Q: A glutamate on one strand of the target sits amid several of the binder's side chains. The target is tRNA (guanine-N(1)-)-methyltransferase from Wolbachia pipientis wMel, and the binder is a 74-residue minibinder.

Target sequence: MAFNVTILSIFPEMFPGFLNYSLAGKALEKKIWNLEVINIRSFAKDKHSTVDDVPYGGGAGMVMRSDVVGDAVDSMLSVHKNTKFIYMTPSGTKFNQNIARELLEFPHITILCGRFEGIDQRIIDAYTPYELSIGDYILSGGEPAAMVVLDACIRLLPGVVNNTDSITEESFNYGGGVLEYPQYTRPEQWKGYKVPEVLLSGNHKKISDWRQKQSHVITKKRRPELLSGEINDKFT

Starting binder: GTEWFMDLVREYSEKYPDLIVEIEILSDYSYIVNNILNGKGKSSRIGYGPLSEVEELVKYFRSLGIEVIVKDLR

How do the two meet?

A: That glutamate is the target's Glu36. The binder's third strand pairs with the strand carrying it, through backbone hydrogen bonds to target Val37 and Asn39, while the binder's first helix reaches from Glu36 to target Ser78 and Val79. All structures and binding changes here come from computation, not measurement. Each variant is made from, and compared with, the best design so far, called the reference.

Q: Binder Leu8, in the first helix, touches target Glu36 and His80, and binder Arg45, in the third strand, also rests on Glu36. What do L8V and R45I do together?

A: The variant ranks far lower. The binder shifts, with Val8 keeping only His80 and Ile45 meeting target Pro12 and Val37. Binder Ser43 also lets go of Glu36. Lost contact around that glutamate is a plausible cause, though neither substitution can be singled out.

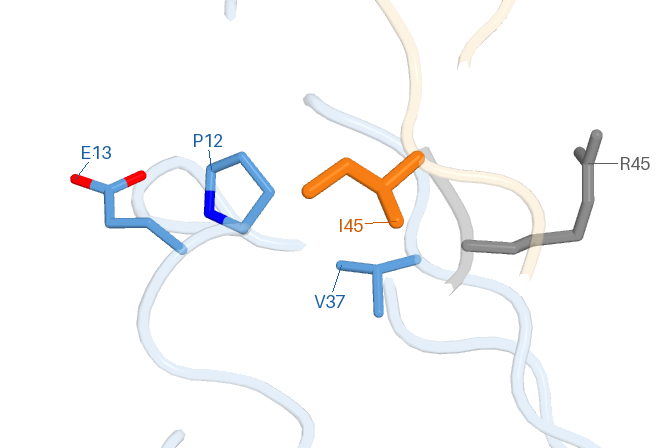
R45I near target Pro12, Glu13 and Val37, with the old binder laid onto the new pose, the old side chain gray, the new one orange and target residues blue. Only one of the repeated predictions is pictured each time, with dashes for its possible hydrogen bonds; the discussion ignores those that don't recur across predictions.

Q: Binder Gly41, in the third strand, only grazes target Ser42 and Phe43. What about G41D?

A: Computed binding goes down. Asp41 makes a backbone hydrogen bond to target Ser42, but binder Lys42 loses its own. With one bond merely traded for another, there may be nothing to offset the cost of a charge at the interface.

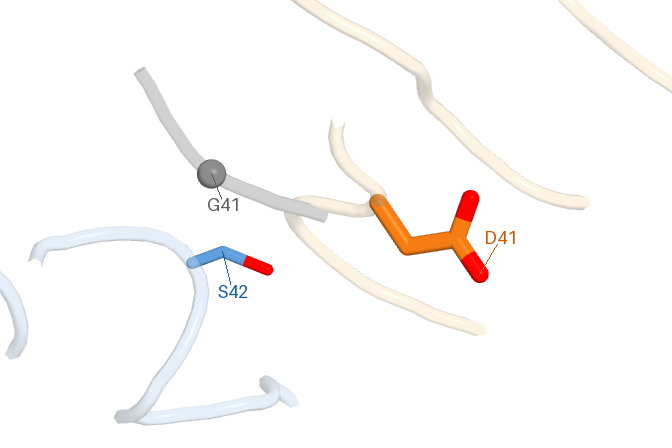
G41D beside target Ser42, with the old binder superimposed on the new pose.

Q: Binder Lys42 bonds through its backbone to target Asn39 and Ser42. How does K42I fare?

A: It ranks higher and becomes the reference. Ile42 keeps the pairing with Asn39 and settles against target Phe43, while binder Gly41 takes over the bond to Ser42. A branched, nonpolar side chain probably suits both the strand and its aromatic neighbor.

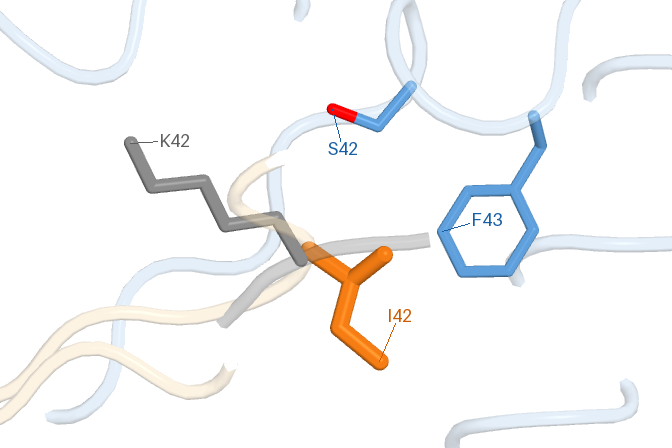
K42I with target Ser42 and Phe43.

Q: In the first helix, binder Lys15 lies against target Ser78, near target Lys81. What does K15L do?

A: Predicted binding is improved, so Leu15 joins Ile42 in the reference. The leucine rests on the same serine. It likely preserves the packing while removing repulsion between two lysines.

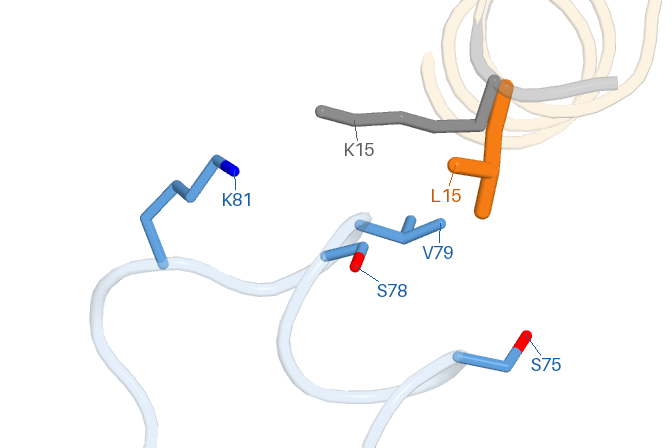
K15L among target Ser75, Ser78, Val79 and Lys81.

Q: And L15S, replacing that leucine on target Ser78?

A: Computed binding goes down sharply. Ser15 hardly reaches Ser78, which suggests that removing the charge is not enough and that the position needs some nonpolar bulk.

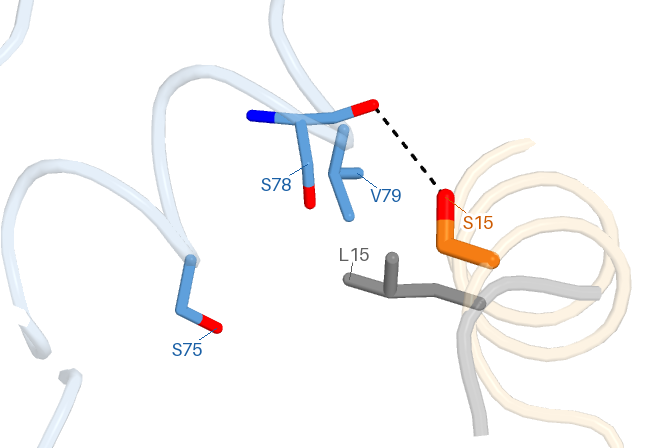
L15S facing target Ser75, Ser78 and Val79.

Q: Binder Trp4, in the first helix, covers target Asn4, Asn34, Leu35 and Glu36. Binder Ile42 pairs with target Asn39 and touches Ser42 and Phe43. What happens with W4F plus I42R?

A: The pair ranks far lower. The prediction yields no reliable arrangement of the complex, so the new contacts are unknown. A smaller ring and a charge beside Phe43 could each hurt, but this variant cannot separate them.

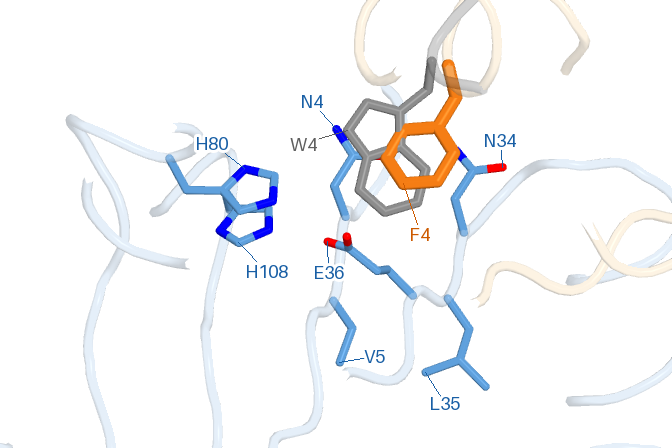
W4F with target residues including Asn4, Asn34, Leu35 and Glu36.

Q: What if that tryptophan, spread over the same patch, is changed alone by W4N?

A: Predicted binding is reduced. The binder's new asparagine finds no lasting contact with the target. It is presumably too small to span the neighboring strands as the broad indole ring does.

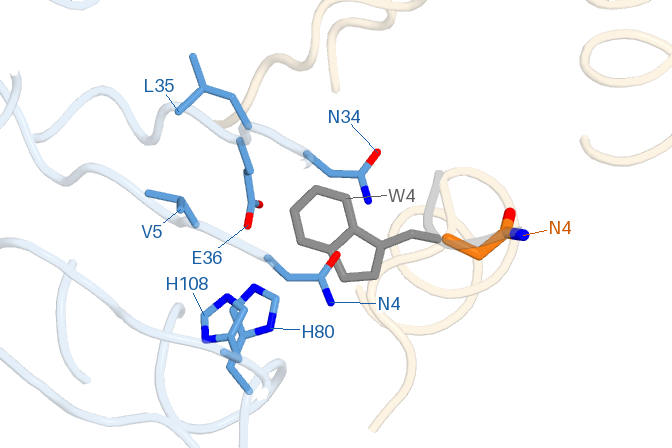
W4N opposite target Asn4, Asn34, Leu35, Glu36 and their neighbors.

Q: Binder Ser43, in the third strand, touches target Glu36 and hydrogen-bonds to it. How does S43V compare?

A: It is predicted to destabilize the complex greatly. Val43 pairs its backbone with target Asn39 and touches target Ser42, leaving Glu36, and binder Tyr12 also stops packing against the glutamate. Valine generally suits strands, but here its added bulk and missing hydroxyl seem to disturb the fit.

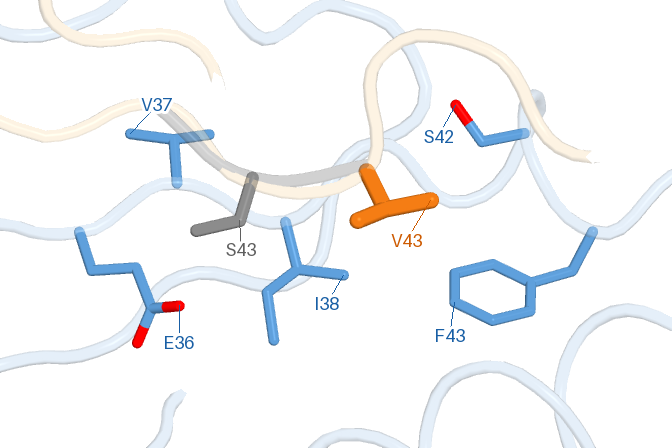
S43V with target Glu36, Val37, Ile38, Ser42 and Phe43.

Q: Binder Tyr16, in the loop after the first helix, hydrogen-bonds to target Ser75. What follows from Y16T?

A: The variant ranks much lower. Thr16 has no consistent partner on the target, and a salt bridge that binder Arg45 makes to Glu36 in the reference disappears. Threonine has a hydroxyl too, but probably holds it too close to the backbone to reach Ser75.

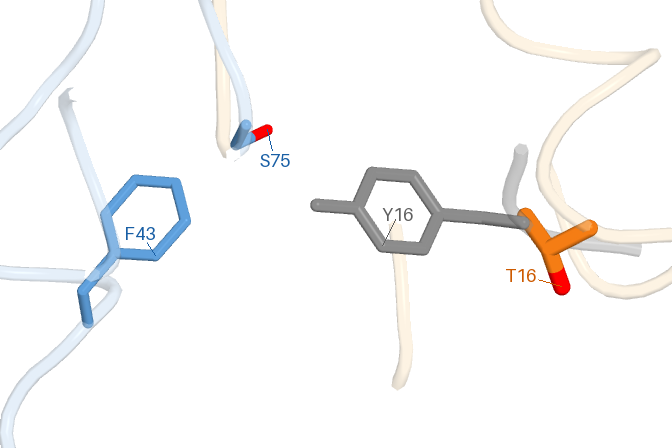
Y16T near target Phe43 and Ser75.

Q: And Y16L, in place of the same tyrosine bonded to target Ser75?

A: Predicted binding is again greatly reduced. Leu16 makes no persistent target contact, and binder Ser43 loses its hydrogen bond to Glu36. Taken together, the two variants suggest that tyrosine's combination of length and polar tip matters.

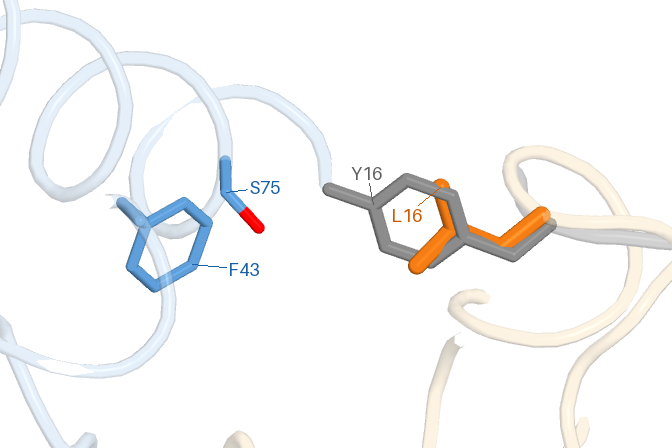
Y16L near target Phe43 and Ser75.

Q: Back at binder Leu15, which leans on target Ser78, what does L15V give?

A: Predicted binding is essentially unchanged, and the reference keeps leucine. Val15 still packs against Ser78. Given the results with lysine and serine, nonpolar character appears to count for more here than exact shape.

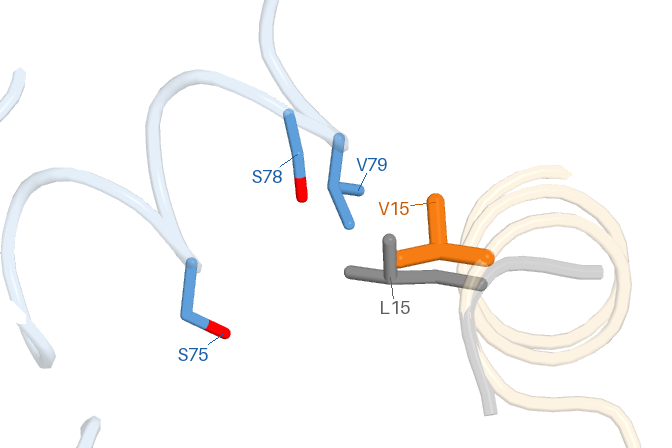
L15V alongside target Ser75, Ser78 and Val79.

Q: Binder Tyr48, in the third strand, hydrogen-bonds to target Asn20, lies across Leu28 and Glu29, and makes a backbone bond to Lys31. What about Y48S?

A: It ranks lower. Ser48 retains Glu29 and Lys31 but loses Asn20 and Leu28, probably for lack of reach. A new backbone bond between binder Ile46 and target Leu35 apparently does not compensate.

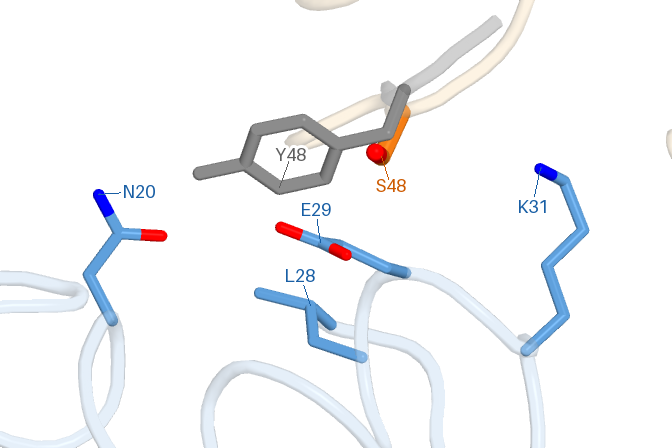
Y48S with target Asn20, Leu28, Glu29 and Lys31.

Q: Binder Ser43 and Arg45 both touch target Glu36, one with a hydrogen bond and the other with a salt bridge. What is the effect of S43W with R45N?

A: Computed binding goes down a long way. Trp43 lies on target Ile38 instead, and Asn45 touches Glu36 without pairing its charge. Binder Leu15 also comes off Ser78. The lost polar bonds, crowding by tryptophan, or both could be responsible.

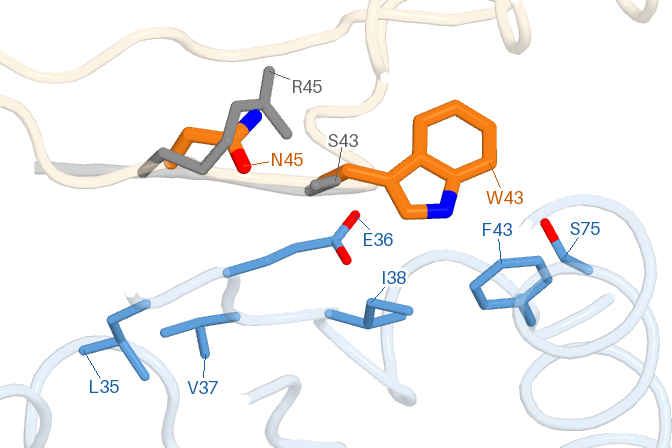
S43W and R45N with target Leu35, Glu36, Val37, Ile38, Phe43 and Ser75.

Q: Binder Gly41 has its backbone bond to target Ser42, and binder Tyr48 meets target Asn20, Leu28, Glu29 and Lys31. How do G41V and Y48K fare together?

A: They are predicted to stabilize the complex, and both enter the reference. Val41 keeps the backbone bond. Lys48 keeps the tyrosine's partners and adds a hydrogen bond to Asn20's backbone. Binder Ile46 pairs with target Leu35, while binder Ser43 loses its Glu36 hydrogen bond and gains contact with Ile38. Lysine's long stem and charged tip plausibly fit this patch, and valine may steady the strand, but the credit cannot be divided.

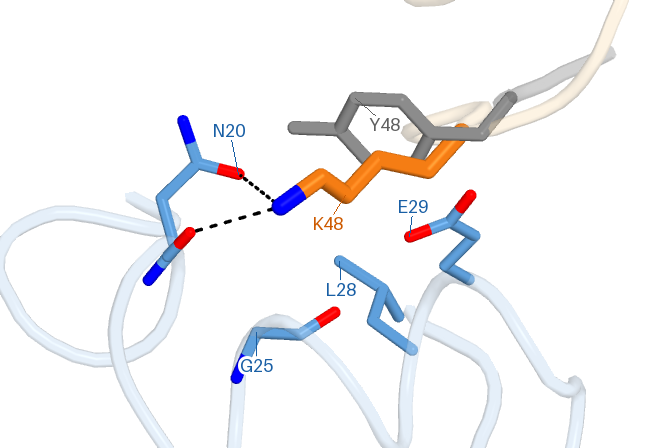
Y48K beside target Asn20, Gly25, Leu28 and Glu29.

Q: With binder Lys48 now reaching past target Leu28 and Glu29 to Asn20, what does K48T do?

A: Predicted binding is reduced. Thr48 holds Glu29 and the backbone bond to Lys31 but misses Asn20 and Leu28, just as serine does. That strengthens the inference that this position needs length.

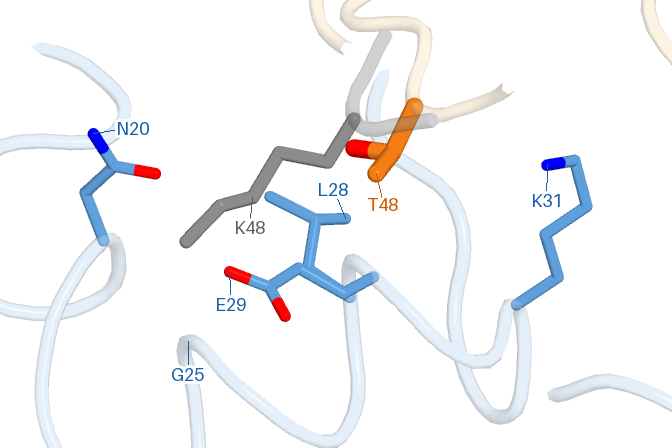
K48T with target Asn20, Gly25, Leu28, Glu29 and Lys31.

Q: Binder Leu15 sits on target Ser78, and binder Ser44 pairs its backbone with target Val37. What about L15K with S44L?

A: This variant ranks far lower. Lys15 still touches Ser78, but Leu44 loses the pairing and only skims Glu36 and Val37, while binder Ser43 comes away from Glu36 and Ile38. Lysine already ranks below leucine at position 15, and the loosened strand probably adds to the cost, though S44L is never tried alone.

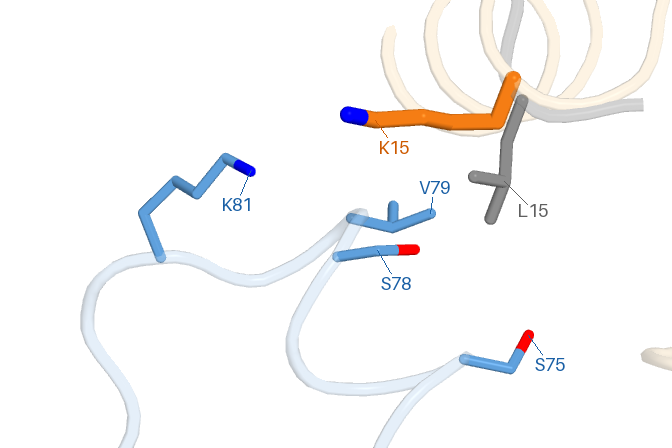
L15K among target Ser75, Ser78, Val79 and Lys81.

Q: Which design ranks highest overall?

A: The one carrying K15L, G41V, K42I and Y48K. It ranks far higher than the start, and its interface is predicted with confidence.

Its sequence: GTEWFMDLVREYSELYPDLIVEIEILSDYSYIVNNILNGKVISSRIGKGPLSEVEELVKYFRSLGIEVIVKDLR

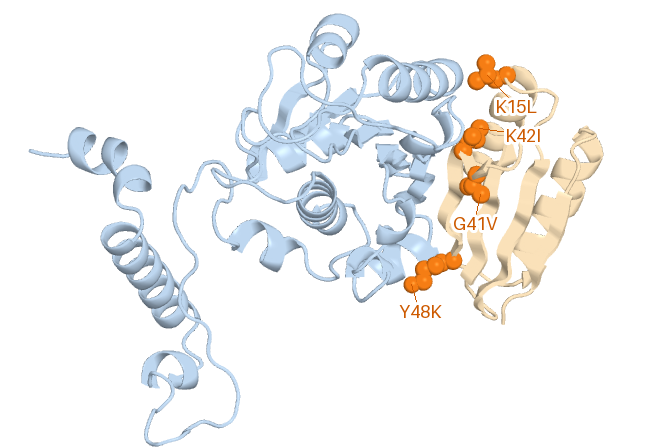
The whole final complex, with the target pale blue, the binder pale orange and the side chains that differ from the start as orange spheres.

Q: What does this target want from a binder?

A: The predictions favor a strand whose backbone, at binder positions 42, 44 and 46, pairs with target Asn39, Val37 and Leu35. Along it, they favor a nonpolar residue at 42 against target Phe43, small serines at 43 and 44, and a long side chain with a polar tip at 48 to cross target Leu28 and reach Asn20. Target Glu36 stays surrounded by binder Leu8, Tyr12, Ser43 and Arg45, although positions 8, 44 and 45 change only in double substitutions and Tyr12 is never varied.

On the helix side, the predictions favor tryptophan's broad ring at 4, leucine or valine at 15, and tyrosine at 16 to reach target Ser75. They argue against short side chains at 4 and 48, lysine or serine at 15, threonine or leucine at 16, aspartate at 41, and added bulk in the middle of the strand that pulls the binder off Glu36 or breaks the backbone pairing.